Engineer: The target is a bacterial aminopeptidase.

Target sequence: MEPAQDRTIIPADYPELKQLVWSRDPLRPIPAEEAFSIYERNWRFVDERGLTRREADLIEDLARAFGGGVMLKSR

Starting minibinder: NNLSAAELREKRRLEKLIAILKQAMAELIAAGYREVSKGEWENPPGVSSLPRELTKGGMSATELFNEAYRKIAAFERKLKKYQ

In silico complex, binder last:
């Protein structure tokens, strides 16, 4: 498994991330660190109760890789 | 309420997308982006490009704001069926 910081993320595979990248092609991969930043900046719009398991797992992985296990949740 | 569960979910999805777009524009305005004439936007002094998270490939402030407003208008039209 490649380190999470080298991973690319396709936003179209993740319902909440897809909504947050409205100005981009959701099929174009983005760096994992960029995905983490997008979630962190926009956490107020993320429907935590409606997260798929796949997306919840992604968010946990990103927080481990880039946030020391913590995501700063803006309000 | 006479909306189905699917219809309510779609209504909420459209409302969220509008809120995301409005917040993104509000943040750019707070950072100093300004409408200098109708539909024409300029960057703050000393800033040559939009934030990386919002765009790549040289999209201008004018292009981004106009696209955001077009999307908001389209979502608002779709929302009317759930009024």
């Amino acid at each position: 498994m490649e380190p999470a910081q080298d991973r690319t993320i396709i936003p179209a595979d993740y319902p909440e991330l897809k909504q947050l990248v409205w100005s981009r092609d959701p099929l174009r991969p983005i760096p994992a660190e960029e995905a983490f930043s997008i979630y962190e900046r926009n956490w107020r719009f993320v429907d935590e109760r409606g997260l798929t398991r796949r997306e919840a797992d992604l968010i946990e992985d990103l927080a481990r890789a880039f946030g020391g296990g913590v995501m700063l949740k803006s309000r | 309420n006479n909306l189905s569960a699917a219809e309510l979910r779609e209504k909420r999805r459209l409302e969220k997308l509008i809120a995301i777009l409005k917040q993104a524009m509000a943040e750019l305005i707070a950072a100093g982006y300004r409408e200098v004439s109708k539909g024409e936007w300029e960057n703050p002094p000393g800033v040559s490009s939009l934030p990386r998270e919002l765009t790549k490939g040289g999209m201008s402030a004018t292009e981004l704001f106009n696209e955001a407003y077009r999307k908001i208008a389209a979502f608002e039209r779709k929302l009317k069926k759930y009024q």

Analyst: All structures and binding effects here are computed predictions, not experimental measurements.

Engineer: What does the binder substitution K16W do?

Analyst: It underperforms in silico, so the start remains the parent, our running best. On helix 1, K16 forms a salt bridge with target E16 and hydrogen bonds to target Q19 and the F45 backbone. Tryptophan lacks the charged amino group behind those bonds, which may explain why the variant has no reliable placement.

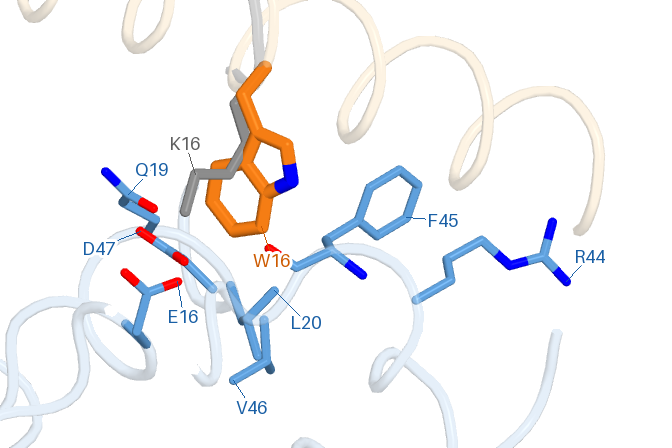
K16W is laid onto the parent's pose near target E16, Q19 and F45, with the old side chain gray, the new one orange and target residues blue. Throughout, dashed lines are the polar contacts of just the one model drawn; the text goes by what most predictions agree on, which may be fewer bonds.

Engineer: What about A68V, on helix 2?

Analyst: The modelled interaction gets weaker, and the parent stays. A68 rests against target W22, while with valine the binding position is uncertain. There is probably little room for a branched side chain beside that ring.

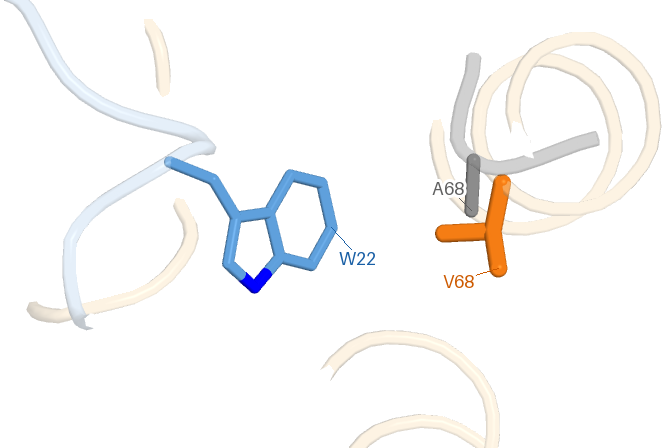
A68V is shown beside target W22.

Engineer: How does T55Y fare in the binder's loop?

Analyst: It comes out about level in silico and is not kept. Threonine only grazes target S23 and R24, and tyrosine just brushes R24. Binder E53 gains contacts with target S37 and R41, without evident benefit.

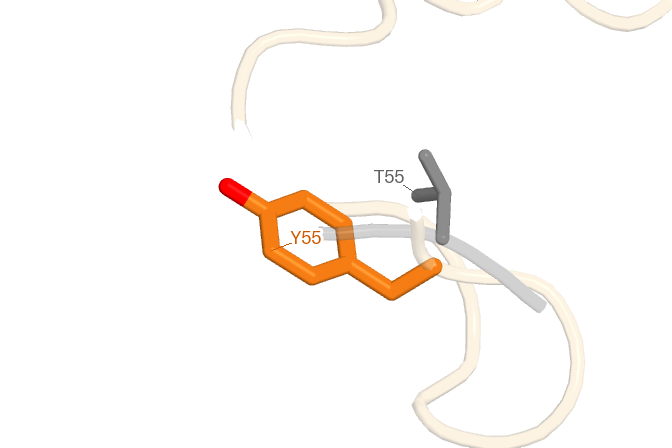
T55Y is shown with no target residue close enough to draw.

Engineer: And E27R, on helix 1?

Analyst: The modelled interface deteriorates, so glutamate stays. E27 forms a salt bridge with target R41. Arginine would turn that attraction into repulsion, a likely reason the variant cannot be placed with confidence.

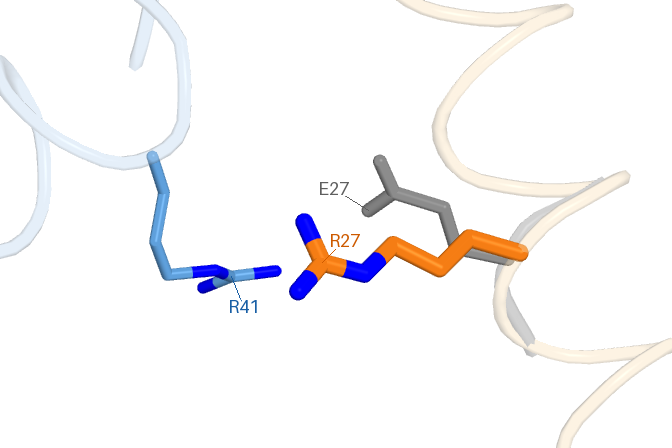
E27R is overlaid on the parent's pose beside target R41.

Engineer: What happens with L21I?

Analyst: It outperforms the parent by a wide margin in silico and replaces it. Both side chains lie against target W22 from helix 1. In the binder's loop, E53 gains a hydrogen bond to target S37, and K56 settles against target R24. Isoleucine branches closer to the backbone and may fit the ring better, though the contacts alone don't explain so large a gain.

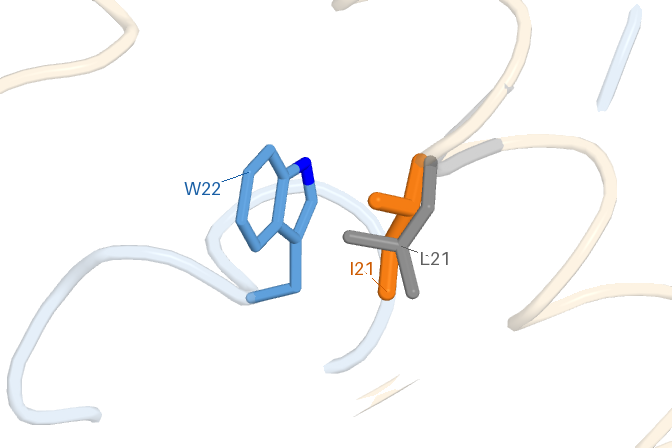
L21I is shown next to target W22.

Engineer: With I21 in place, what does L54Y do?

Analyst: The modelled interaction is essentially unchanged, so the parent keeps leucine. Either loop residue hydrogen-bonds to target S23 through its backbone, which needs no particular side chain. The two loop contacts gained in the previous round disappear at little apparent cost.

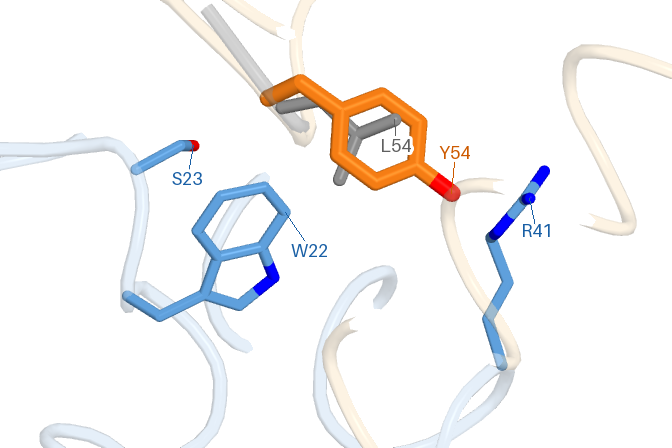
L54Y is shown with target W22, S23 and R41.

Engineer: What about R13S, K16E and I20N together?

Analyst: The modelled interface deteriorates sharply, and none is kept. In the parent's helix 1, R13 only skims target Q19, K16 pairs with target E16, and I20 nestles against target Q19, L20 and F45. The variant has no dependable pose. An acid facing an acid and a polar group in a greasy patch could both hurt, but their effects aren't separated.

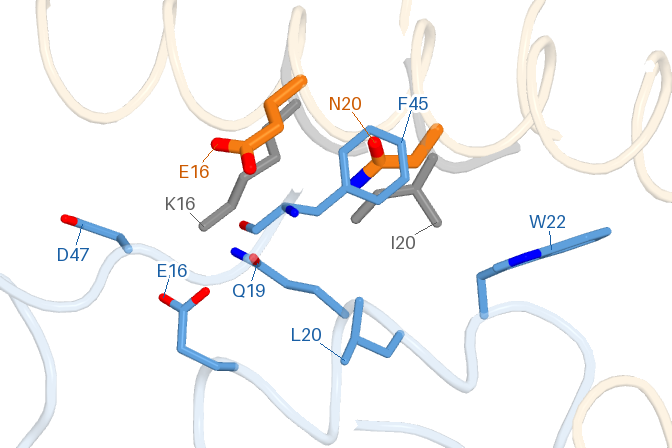
K16E and I20N are laid onto the parent's pose near target E16, Q19, L20 and F45.

Engineer: And the combination I20Y, I21W and R52H?

Analyst: It underperforms heavily in silico and is dropped. No trustworthy arrangement emerges. Larger rings may crowd target F45 and W22, where the two isoleucines sat, and histidine may not replace the loop arginine, which meets target R24 and E34. No single substitution can be blamed.

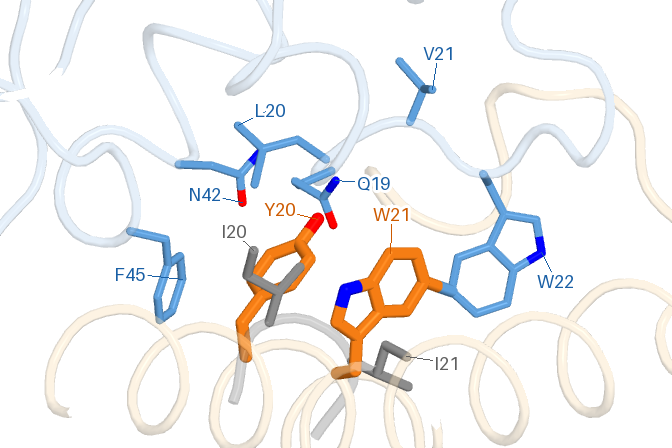
I20Y and I21W are shown with target Q19, L20, W22 and F45.

Engineer: How do Q23A, E53Q and L54Y fare?

Analyst: The modelled interface improves, making this the new parent. On helix 1, A23 keeps the contact glutamine had with target F45. Binder residue 53 trades contacts with target R24, S37 and I38 for a hydrogen bond to target N42. Y54 holds its backbone bond and adds packing against target W22, while binder I20 loses touch with target L20. This round alone cannot divide the credit.

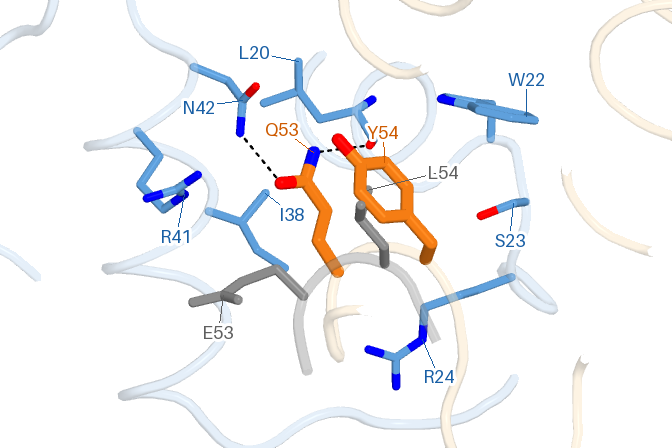
E53Q and L54Y are shown with target W22, S23, I38 and N42.

Engineer: What does the reversal Q53E do on its own?

Analyst: The modelled interaction weakens, so Q53 stays. Glutamate bonds to target R24 through its backbone, touches I38 and forms a salt bridge with R41. However, the bond to target N42 goes, as does binder Y54's contact with target W22. In this background the neutral amide is favored, even over a salt bridge.

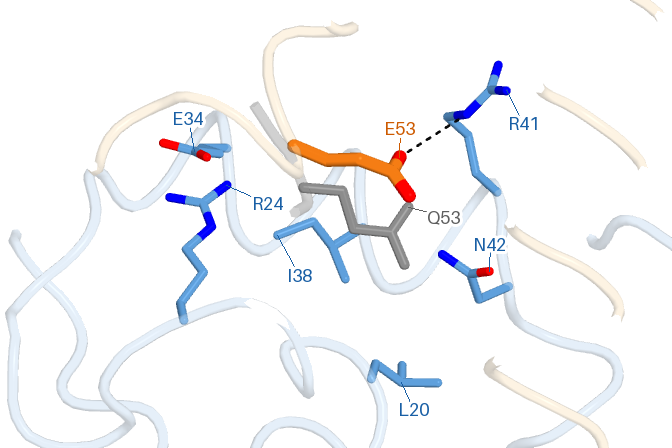
Q53E is shown among target R24, I38, R41 and N42.

Engineer: What about K71L, on helix 2?

Analyst: It roughly ties the parent in silico and is not carried forward. Both residues lean on target W22, suggesting that lysine's hydrocarbon stretch makes this contact and its charge matters little.

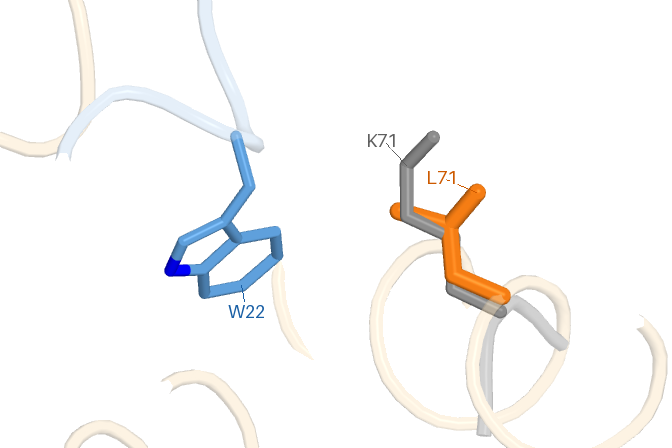
K71L is shown beside target W22.

Engineer: And L17D, I20W and K71M together?

Analyst: The modelled interaction gets much weaker, and the parent stands. Its L17 lies against target Q19, I20 against Q19 and F45, and K71 against W22. The variant's placement is too uncertain to read contacts from. Charge at 17 or bulk at 20 could disrupt the packing, but neither is isolated here.

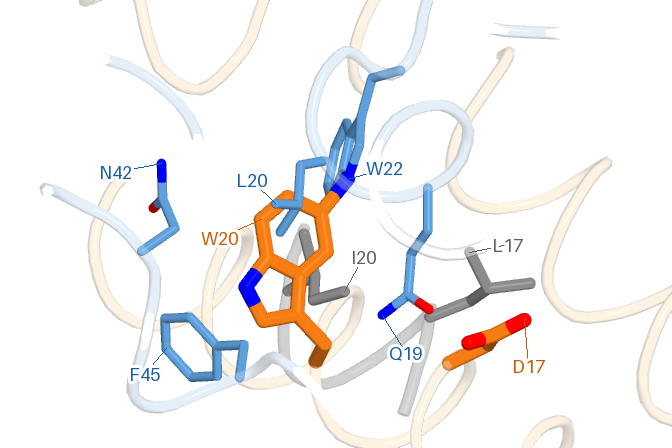
I20W and L17D are shown with target Q19, L20, W22 and F45.

Engineer: What comes of K16R, A24M and Y54N?

Analyst: This set underperforms by a large margin in silico and is discarded. Arginine preserves lysine's polar bonds, and methionine reaches from helix 1 to target F45 as well as W22. N54 keeps the backbone bond to target S23 but lacks tyrosine's packing on W22, and binder Q53 loses target N42. With so much retained, the contacts don't clearly explain the size of the drop.

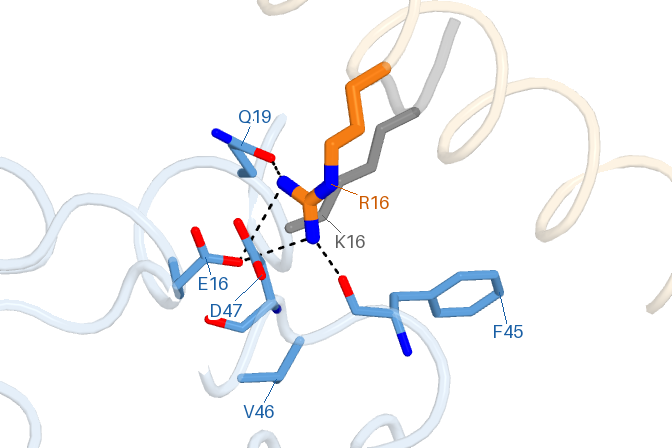
K16R is shown with target E16, Q19 and F45.

Engineer: How does I20A do by itself?

Analyst: The modelled interface deteriorates severely, so I20 stays. Alanine still touches target F45 but no longer reaches Q19. Binder K16 also loses its bonds to target E16, Q19 and F45, turning to the V46 backbone, while binder A19 picks up target F45. Isoleucine seems both to fill space and to hold the helix where K16 can reach its partners.

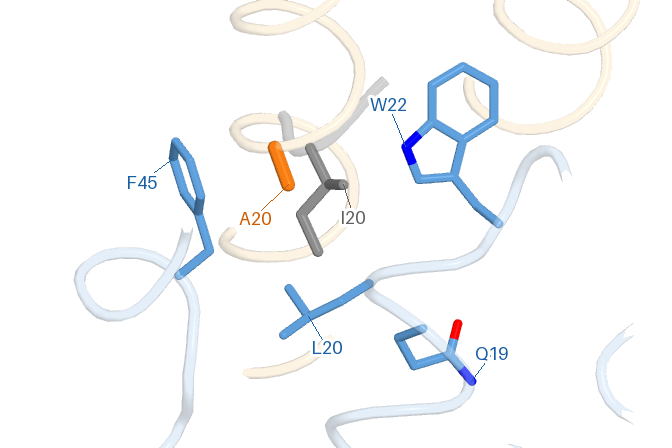
I20A is shown with target Q19, L20, W22 and F45.

Engineer: And I20R?

Analyst: The modelled interaction is far weaker, leaving the parent in place. Isoleucine's packing against target Q19 and F45 gives way to an unresolved pose. A long, charged side chain probably suits this largely nonpolar contact poorly.

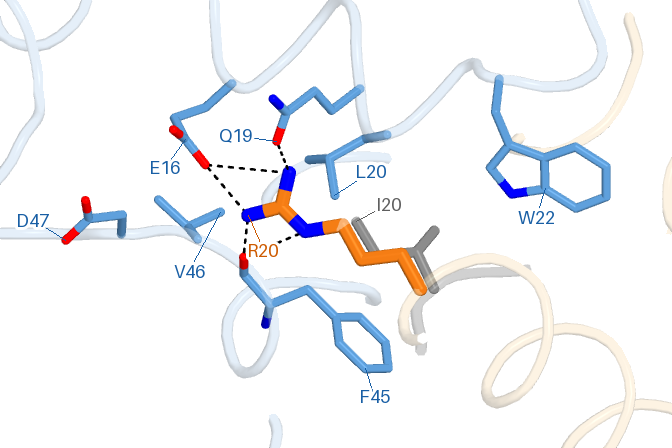
I20R is shown near target E16, Q19 and F45.

Engineer: What about I20W alone?

Analyst: It greatly underperforms in silico and is not kept. Tryptophan is hydrophobic, yet yields no convincing fit where isoleucine met target Q19 and F45. Together with alanine and arginine, this suggests that size and shape matter here as well as greasiness.

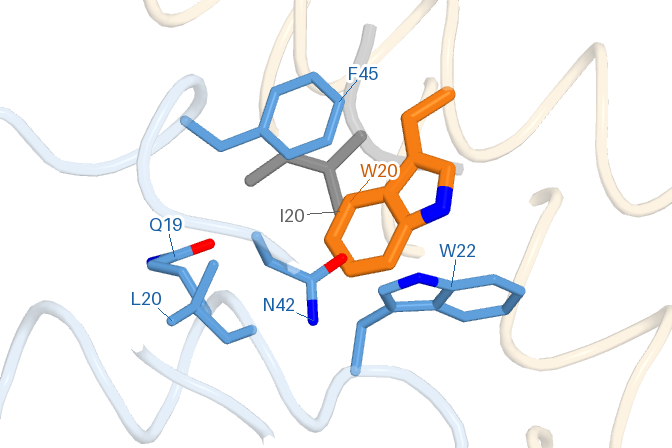
I20W is shown with target Q19, W22, N42 and F45.

Engineer: Back in the loop, what does Q53D do?

Analyst: The modelled interface deteriorates, so glutamine remains. Aspartate engages target R24, S37, I38 and R41 but gives up N42. Binder R52 and Y54 lose their backbone bonds to target R24 and S23, and Y54 leaves W22. New packing by binder I20 and K56 evidently doesn't compensate. Both acids at 53 pair with target R41, which may draw the loop into a less favorable position.

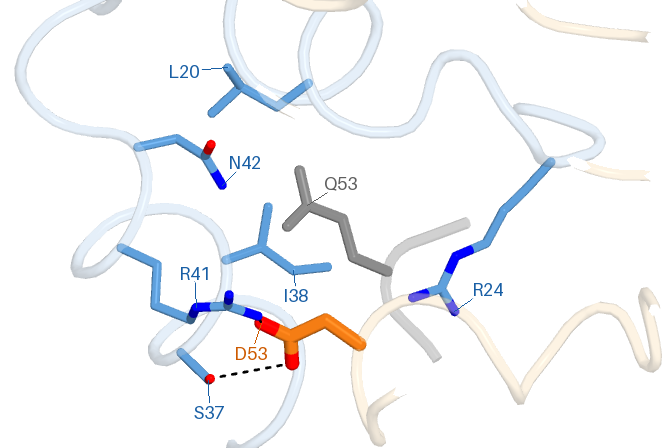
Q53D is shown among target R24, S37, I38, R41 and N42.

Engineer: How about K56D?

Analyst: The modelled interaction gets stronger, and this variant becomes the parent. The loop lysine lay against target R28, putting two positive charges together. Aspartate touches both target R24 and R28 and forms a salt bridge with R24. Replacing repulsion with attraction probably explains the gain, which comes although binder Y54 loses its packing on target W22.

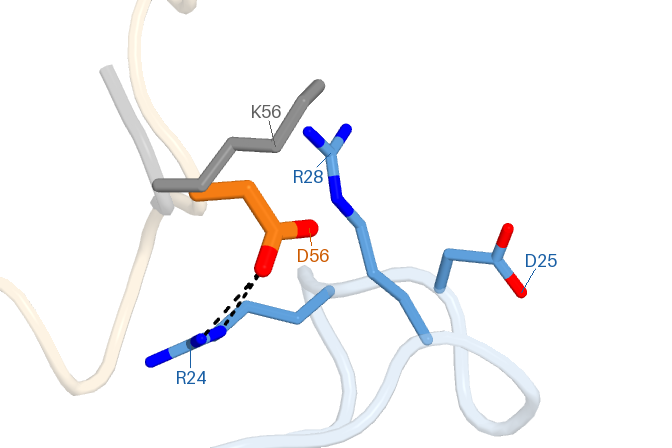
K56D is shown with target R24, D25 and R28.

Engineer: What happens with A24V, T55R and D56V?

Analyst: The modelled interface deteriorates markedly, and the parent is retained. Binder V24 still meets target W22, R55 finds no steady partner, and V56 touches target V21 and R24 without the salt bridge. The binder shifts, bringing its R52 near the like-charged target R41. Binder I20, R52 and Q53 each lose a contact, while K16 and E27 gain some. Lost charge pairing or extra bulk at binder position 24 may contribute, but this round can't tell them apart.

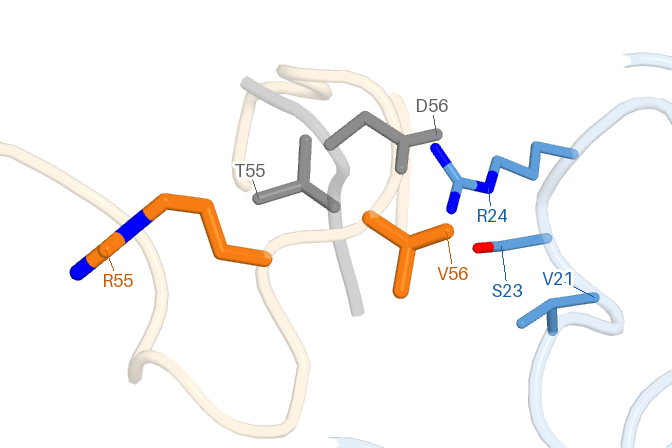
D56V and T55R are shown near target V21, S23 and R24, with the old binder laid onto the new pose.

Engineer: Which design is best overall?

Analyst: The one carrying L21I, Q23A, E53Q, L54Y and K56D. It far outperforms the start in silico, and its interface is predicted with confidence.

Its sequence: NNLSAAELREKRRLEKLIAIIKAAMAELIAAGYREVSKGEWENPPGVSSLPRQYTDGGMSATELFNEAYRKIAAFERKLKKYQ

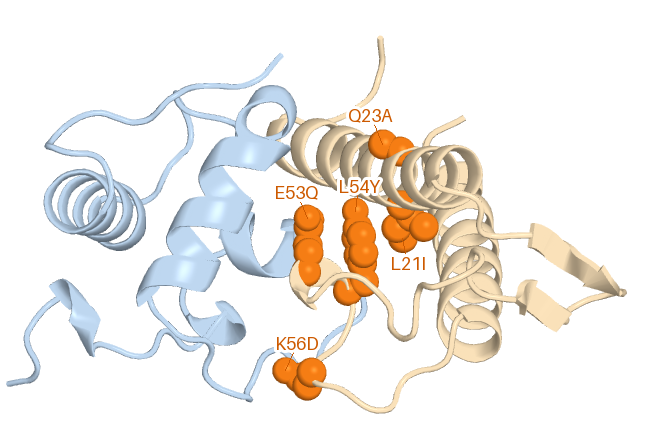
The whole final complex is shown with the target pale blue, the binder pale orange and side chains that differ from the start as orange spheres.

Engineer: So what does this target want from a binder?

Analyst: The predictions favor closely fitted packing around target W22 and F45. Binder I21, A24, L64, A68 and K71 surround W22, with isoleucine much preferred to leucine at 21, alanine preferred to valine at 68, and leucine tolerated at 71. Binder L17, I20 and A23 cover target Q19 and F45. Position 20 favors isoleucine over the smaller, bulkier and charged alternatives tried. Beside it, a positive K16 ties into target E16, Q19 and the F45 backbone.

In the binder's loop, the predictions favor backbone hydrogen bonds from 52 and 54 to target R24 and S23, a neutral glutamine at 53 for target N42, and aspartate at 56 facing target R24 and R28. They argue against tryptophan at binder position 16, acids at 53, and positive charges at 27 or 56, near the target's arginines.